Mutating a nanobody against an ESAT-6-like protein from Nocardia

The surface to be covered on this ESAT-6-like protein from Nocardia lay along two helical stretches of its chain. It was a mixed surface, on which aspartates and asparagines were interspersed with small residues and larger hydrophobic ones.

The target had this sequence: MVDYSRDFAFDIDELDQLISRSDGFIGFLADSLDGINNRIATIQQNWHGSAAVAQEDAYREWASGAAAVIDGLTQMYNAAVTARDAYSQAADTNLRMSGG

The binder, a nanobody, started from this sequence: QVQLQESGGGLVQAGGSLRLSCAASGSILRYMTMGWYRQAPGKQRELVAVIKKGETKYADSVKGRFTISRDNAKNTVYLQMDSLRPEDTAVYYCNARYYVADDPEYWGQGTQVTVSS

Computed backbone of the complex, before any changes:
Amino acid sequence: MVDYSRDFAFDIDELDQLISRSDGFIGFLADSLDGINNRIATIQQNWHGSAAVAQEDAYREWASGAAAVIDGLTQMYNAAVTARDAYSQAADTNLRMSGG
Amino acid sequence: QVQLQESGGGLVQAGGSLRLSCAASGSILRYMTMGWYRQAPGKQRELVAVIKKGETKYADSVKGRFTISRDNAKNTVYLQMDSLRPEDTAVYYCNARYYVADDPEYWGQGTQVTVSS
Repeated sequence: MVDYSRDFAFDIDELDQLISRSDGFIGFLADSLDGINNRIATIQQNWHGSAAVAQEDAYREWASGAAAVIDGLTQMYNAAVTARDAYSQAADTNLRMSGG
Repeated sequence: QVQLQESGGGLVQAGGSLRLSCAASGSILRYMTMGWYRQAPGKQRELVAVIKKGETKYADSVKGRFTISRDNAKNTVYLQMDSLRPEDTAVYYCNARYYVADDPEYWGQGTQVTVSS
């Protein structure tokens, strides 16, 4: 017979680990994208004439996309934290109802 | 959705001190450039201080008197304001954006600081 309390505890631990790994991944990605952004800006400073002007819009769009990716990942991270909190509340409610 | 809530404003005598706080939710502060701006009545909003990855910069008018800091564990940014002057009177706003780009940008609702002479 599967022990529900043991399976629930493992799910919570796995969710906590996922939250922690997601936070680490977001940090790594944010730093990597910022580094790429700075290198692109340096390359554009070395370009001259109309080619540099024409590429500025593409660079700006890339930077905006990078921010959108980080923002999206952060929102998913926050949703995971909310779900984890809801699990904890549900577990506490069930314990009170079953054992009083 | 990133939400910013300022607190710590109030009335203080010239030469006094205040500490403003900006609590963030829906974000992870260490991936953001955080700033404090202020706006006096009839004036344009101006930058006061900014922090990115532990690096700080200040407007010349507040250097040596104001200190921006961040507590990533509390997801909170602070502005310590010392040696306050009547010209520091303004609504102070917290600002945030991810440091990979200028957009999107988030603003708090502001907290009033009033320095009496």

Residues are numbered sequentially along each chain, without an antibody numbering scheme. Every mutation was in one of the binder's three loops, CDR1, CDR2 and CDR3, and a script made each variant from the running best. However plausible, the structures and binding effects described here were computed, not measured.

Predicted binding by the Tyr99→Gly variant trailed that of the running best, which was still the starting design. The mutation removed an aromatic ring from CDR3 and gave its backbone more freedom. Neither design could be placed reliably on the target, so no contact explained the decline.

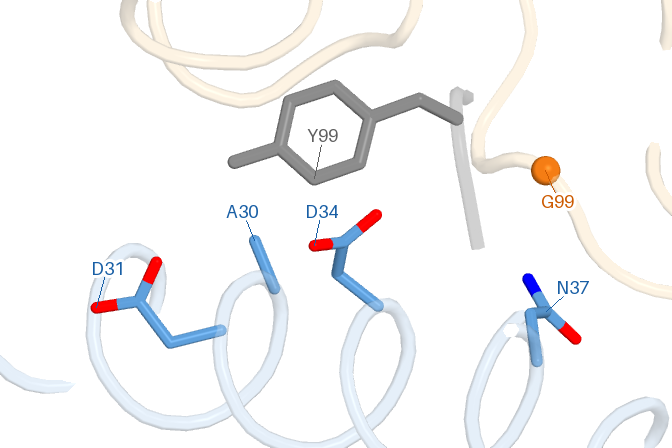
Tyr99→Gly is shown with the old side chain in gray, the new residue in orange, and target Ala30, Asp31, Asp34 and Asn37 in blue. Dashes in these pictures mark polar contacts in a single prediction; the discussion ignores those that don't recur across predictions.

Carrying Ile28→Val and Arg30→Phe in CDR1 and Tyr106→Trp in CDR3, the modelled complex appeared less stable than the running best. The mutations shortened an aliphatic side chain, replaced a positive charge with a ring and enlarged an aromatic residue. The binder's placement remained uncertain, and so did the cause.

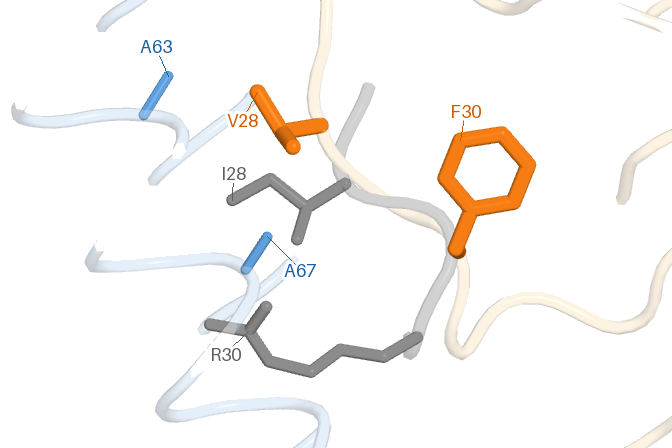
Ile28→Val and Arg30→Phe are shown with target Ala63 and Ala67, the old binder overlaid on the new pose.

With Ser27→Pro in CDR1 and Tyr99→Phe and Asp103→Asn in CDR3, predicted binding deteriorated relative to the running best. Proline restricted the backbone, while the other mutations removed a hydroxyl and a charge. Again there were no dependable contacts to interpret, and the starting design was kept.

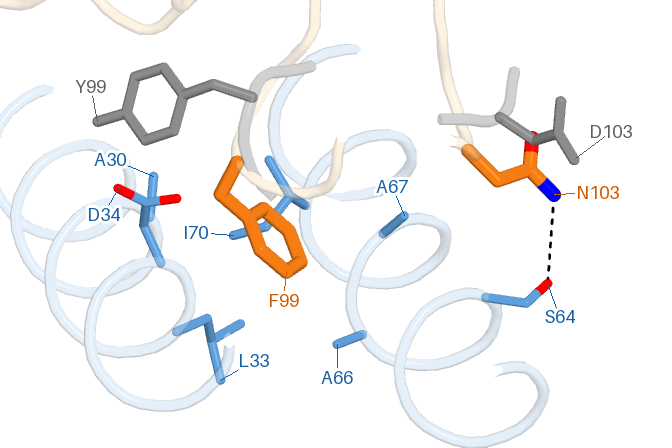
Tyr99→Phe and Asp103→Asn are shown with target residues including Ala30, Asp34, Ala67 and Ile70.

For Ala101→Gly in CDR3, the prediction was, in short, far better binding. The binder now took up a definite position, with Gly101 just brushing target Ala63 and Ala67. So light a contact could hardly account for the gain. More probably, losing the methyl group let the loop approach the helix or adopt a shape that seated its neighbors. This variant became the running best.

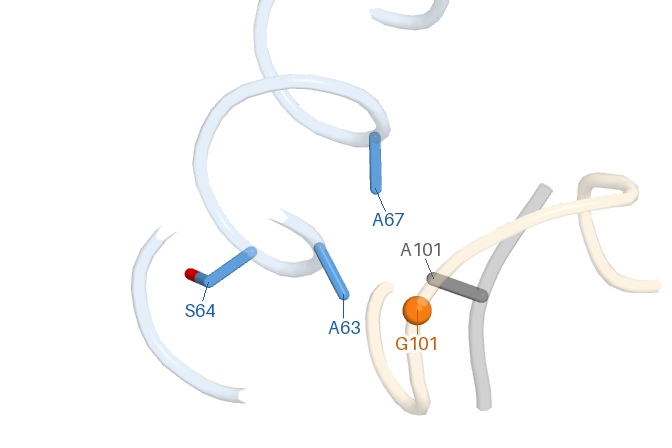
Ala101→Gly is shown with target Ala63, Ser64 and Ala67.

The computed outcome of Val100→Ser in CDR3 was a greatly destabilized complex. Valine had nestled against target Leu33, Asn37, Trp62 and Ala63, a largely hydrophobic patch spanning both helices. The smaller, polar serine presumably filled it poorly, and the variant no longer had a reliable position on the target.

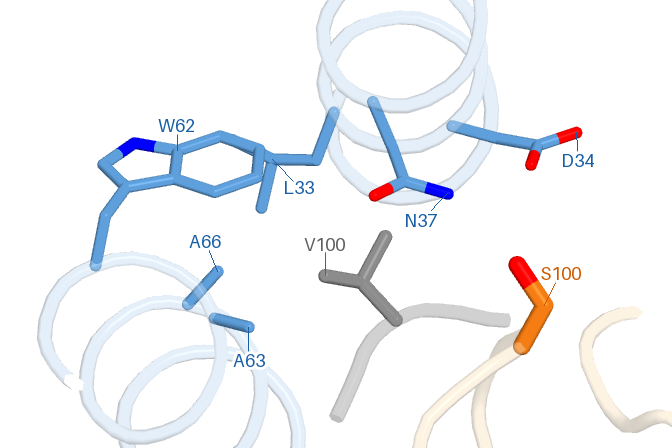
Val100→Ser is overlaid on the earlier pose, with target residues including Leu33, Asn37, Trp62 and Ala63.

Together, Tyr31→Asn in CDR1, Lys53→Asn in CDR2 and Gly101→Leu in CDR3 greatly weakened predicted binding. Tyr31 had lain against target Asp23, Ile26 and Gly27, hydrogen bonding to both the side chain and backbone of that aspartate. Lys53 had formed salt bridges with target Asp31 and Asp34, and leucine added bulk where removing a methyl had helped. Any of these changes could have cost the binder its defined placement.

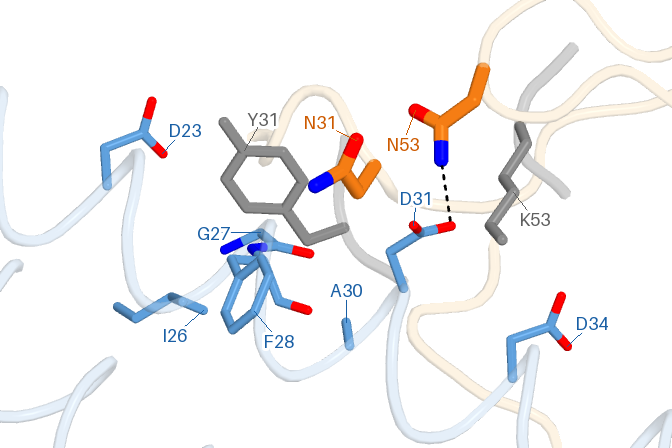
Tyr31→Asn and Lys53→Asn are shown with target residues including Asp23, Ile26, Asp31 and Asp34.

Predicted binding by the variant with Tyr31→His, Tyr99→Ile and Pro104→Tyr fell far behind that of the running best. Besides altering the partner of target Asp23, it changed two CDR3 contacts: Tyr99 had rested on target Ala30 and Asp34, and Pro104 on target Ala67 and Asp71. The new complex was too uncertain to interpret, and the three effects could not be separated.

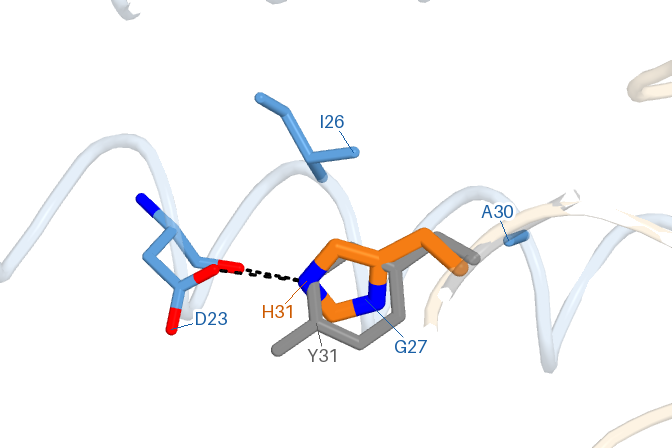
Tyr31→His is shown with target Asp23, Ile26, Gly27 and Ala30.

Carrying Ser27→Gly, Tyr98→Ser and Tyr106→Phe, the modelled complex appeared far less stable than the running best. Ser27 had made a backbone hydrogen bond to target Asn78. In CDR3, Tyr98 had leaned on target Ile70 and Asp71, and both tyrosines had hydrogen bonded to that aspartate. Serine lacks tyrosine's reach and phenylalanine its hydroxyl, so the variant, which could not be placed reliably, may have lost both bonds at once.

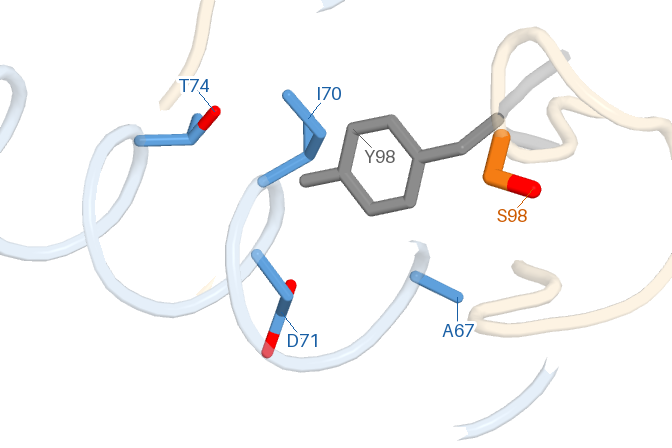
Tyr98→Ser is overlaid on the earlier pose, with target Ala67, Ile70, Asp71 and Thr74.

With Ile28→Val, Tyr31→Leu and Val100→Arg, predicted binding deteriorated sharply. Ile28 had packed against target Ile26 and Tyr77, and valine offered less surface to them. Leucine had no hydroxyl for target Asp23, while arginine brought a long, charged side chain to the patch around target Leu33 and Trp62. Each was a plausible liability, but no dependable structure emerged to distinguish them.

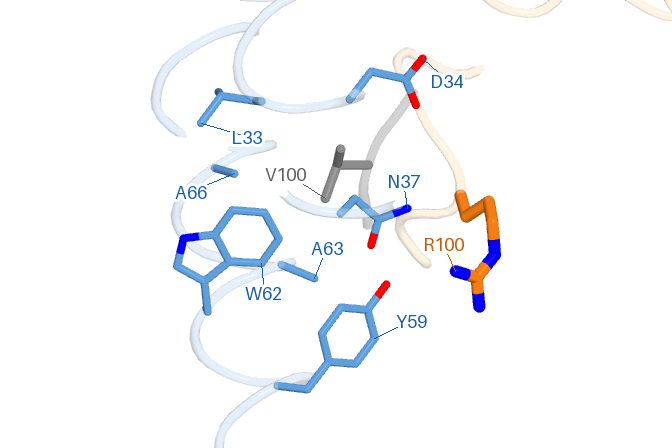
Val100→Arg is overlaid on the earlier pose, with target residues including Leu33, Asn37, Tyr59 and Trp62.

For Lys52→Val in CDR2, combined with Asp103→Ser and Tyr106→Phe, the prediction was much worse binding. Position 52 lost its salt bridge to target Asp34 and position 106 its hydrogen bond to target Asp71, and neither replacement found a lasting contact. Position 103 grazed target Ala67 as before.

The effects also spread. Binder Lys53 lost its salt bridge to target Asp31, binder Val100 exchanged target Asn37 and Trp62 for Ala30 and Ile70, and binder Asp102 gained a hydrogen bond between its backbone and that of target Ala63. These new contacts apparently did not make up for the ones lost.

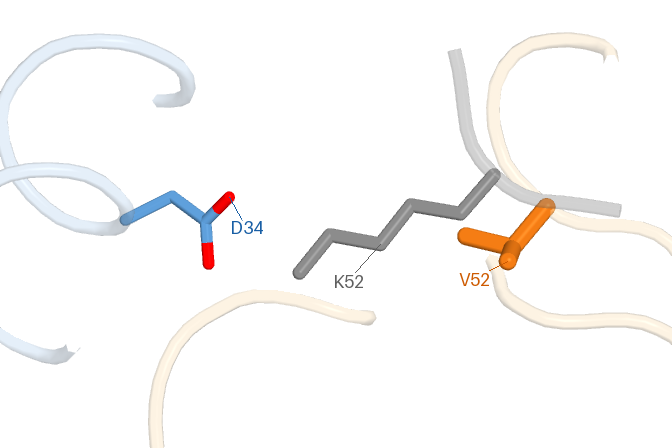
Lys52→Val is shown with target Asp34.

The computed outcome of Gly26→Asp in CDR1, with Tyr99→Lys and Val100→Ile, was strong destabilization. Gly26 had made a backbone hydrogen bond to target Asn78. The variant brought a negative charge toward an acidic target, removed the ring lying over target Ala30 and enlarged the side chain facing target Trp62. Its placement was uncertain, and no single mutation could be blamed.

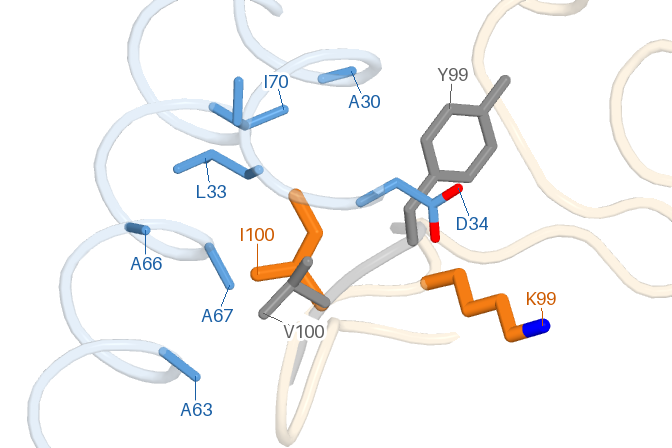
Val100→Ile and Tyr99→Lys are shown with target residues including Ala30, Leu33, Asp34 and Ala63.

Tyr99→Gly, now made in the design containing Gly101, greatly weakened predicted binding. This time the parent offered an explanation, since its tyrosine covered target Ala30 and Asp34. Removing that ring, and perhaps loosening a loop that already had a glycine nearby, probably accounted for the loss of a well-defined complex.

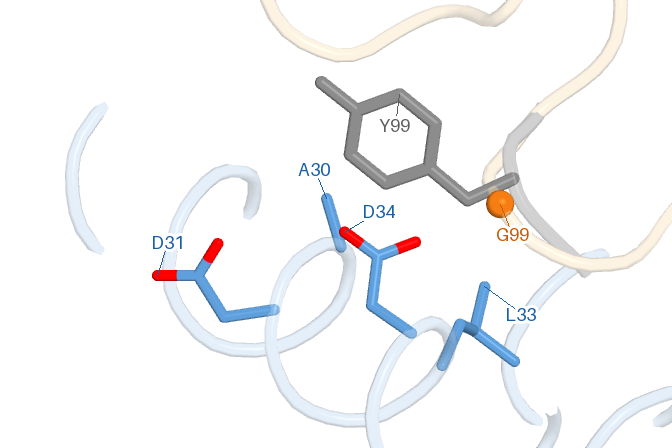
Tyr99→Gly is shown with target Ala30, Asp31, Leu33 and Asp34.

Predicted binding by the variant with Tyr31→His alone trailed that of the running best by a wide margin, and its position on the target became unclear. Histidine is aromatic and can form hydrogen bonds, but it is shorter than tyrosine. It probably could not reach target Asp23 in the same way while lying against target Ile26 and Gly27.

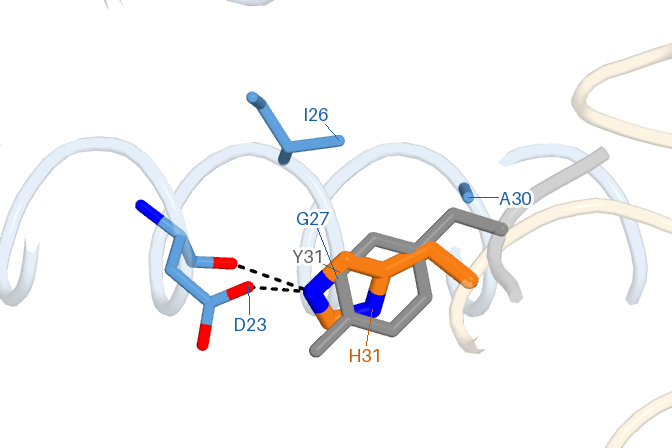
Tyr31→His is shown beside target Asp23, Ile26, Gly27 and Ala30.

Carrying Ile28→Leu, the modelled complex appeared more stable than the running best. Leucine met the same target residues as isoleucine, Ile26 and Tyr77, while binder Ser27 lost its backbone hydrogen bond to target Asn78. The contacts alone therefore did not explain the gain, although moving the branch point farther from the backbone may have eased the fit. Leu28 was carried forward with Gly101.

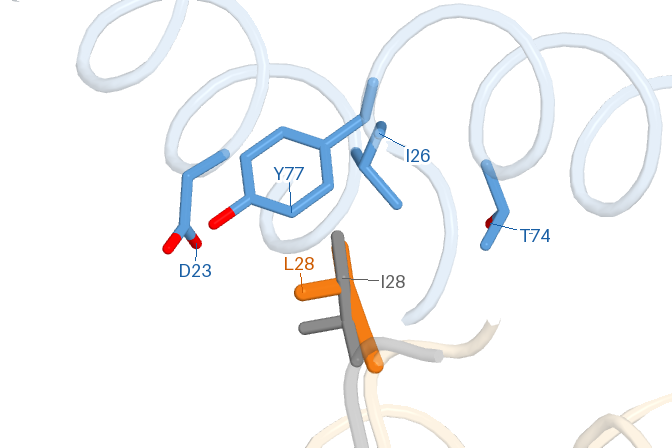
Ile28→Leu is shown with target Asp23, Ile26, Thr74 and Tyr77.

With Tyr98→Arg, predicted binding deteriorated greatly relative to the new running best. Arginine could in principle have paired with target Asp71, yet the variant found no convincing placement. Tyrosine had combined a hydrogen bond to that aspartate with packing against it and target Ile70, which suggested that opposite charge was no substitute for the ring's shape.

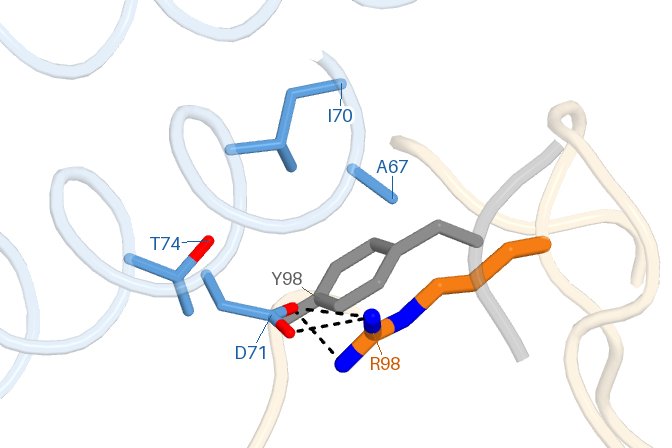
Tyr98→Arg is shown with target Ala67, Ile70, Asp71 and Thr74.

For Tyr31→Ile, the prediction was far worse binding. Isoleucine rested on target Ala30, giving up tyrosine's hydrogen bonds to target Asp23 and its packing around target Ile26 and Gly27. Binder Arg30 gained a hydrogen bond to the backbone of that aspartate, but binder Val100 lost its packing against target Leu33 and Ala63. Taken with the histidine result, this suggested that the site favored a ring and a far-reaching hydroxyl together.

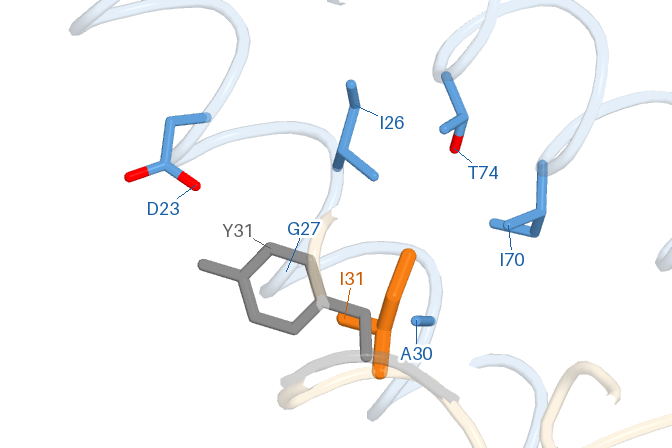
Tyr31→Ile is shown with target residues including Asp23, Ile26, Gly27 and Ala30.

The computed outcome of Lys53→Tyr was a much less stable complex. The flexible, positively charged lysine had bridged target Asp31 and Asp34, whereas the tyrosine variant could not be positioned with confidence. Loss of the charge was the simplest inference, and it also fitted the earlier variant that included asparagine here.

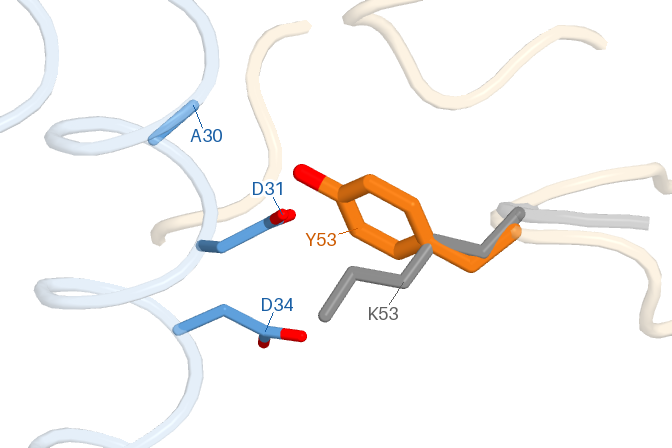
Lys53→Tyr is overlaid on the earlier pose, with target Ala30, Asp31 and Asp34.

Together, Gly26→Lys, Ser27→Leu and Tyr99→Trp improved predicted binding. Lys26 kept the backbone hydrogen bond to target Asn78, and Leu27, like the serine before it, only skimmed target Thr74 and Asn78. Trp99 retained the packing against target Ala30 and Asp34 and extended it to Asp31. The broader ring may have helped, as may the extra positive charge near an acidic target, but neither was tested alone. All three mutations entered the running best.

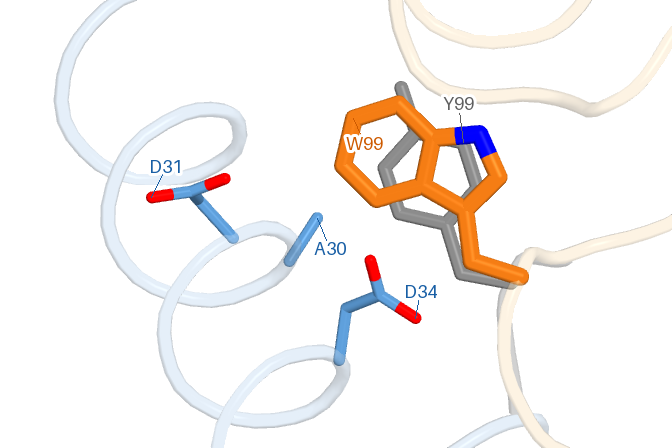
Tyr99→Trp is shown with target Ala30, Asp31 and Asp34.

Predicted binding by the Asp103→Val variant resembled that of the running best. Both side chains made only glancing contact with target Ala67, which probably explained why exchanging a charge for a hydrophobic group mattered so little. The mutation was not carried forward.

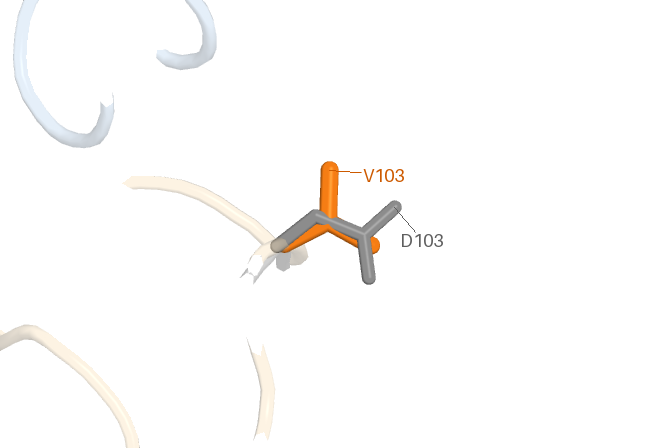
Asp103→Val is shown, with no target residue near enough to be drawn.

The best design overall thus carried Gly26→Lys, Ser27→Leu, Ile28→Leu, Tyr99→Trp and Ala101→Gly. It was predicted to bind far better than the starting design, although confidence in its modelled interface was only moderate.

Its sequence was: QVQLQESGGGLVQAGGSLRLSCAASKLLLRYMTMGWYRQAPGKQRELVAVIKKGETKYADSVKGRFTISRDNAKNTVYLQMDSLRPEDTAVYYCNARYWVGDDPEYWGQGTQVTVSS

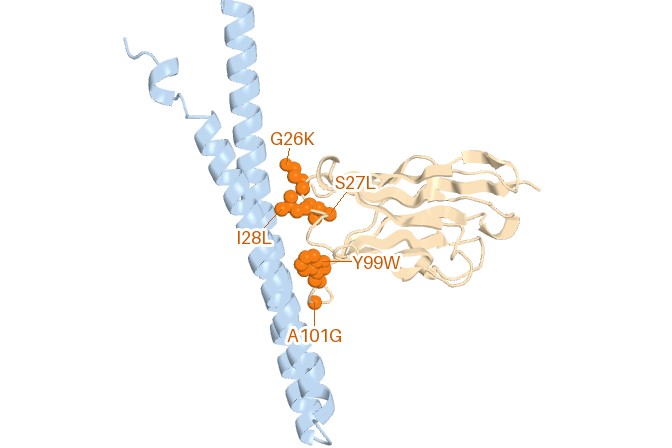
The final complex is shown with the target in pale blue, the binder in pale orange and the side chains that differ from the start as orange spheres.

The predictions favored a binder that laid CDR3 closely across the two helices. Glycine at position 101 gave the one large gain, apparently by supplying room or flexibility. Beside it, the compact, hydrophobic Val100 occupied the patch formed by target Leu33, Asn37, Trp62, Ala63 and Ala66. Position 99 suited a large aromatic side chain over target Ala30, Asp31 and Asp34, and position 98 a tyrosine against target Ala67, Ile70 and Asp71.

Around this center, the predictions favored well-matched partners for the target's aspartates: binder Tyr31 for Asp23, binder Lys53 for Asp31 and Asp34, binder Lys52 for Asp34, and binder Tyr98 and Tyr106 for Asp71, with binder Pro104 packed alongside. The evidence for positions 52, 104 and 106 was less direct, since they were changed only in combinations. In CDR1, leucine was preferred to isoleucine at position 28, where it finally rested on target Thr74 and Tyr77, and position 26 held target Asn78 through a backbone hydrogen bond.

The changes to avoid, by these predictions, were adding a side chain at position 101, making position 100 polar, stripping the ring from position 98 or 99, and removing the positive charges of CDR2. Even plausible substitutes, such as histidine for Tyr31 or arginine for Tyr98, fared poorly, whereas the peripheral position 103 tolerated a very different side chain.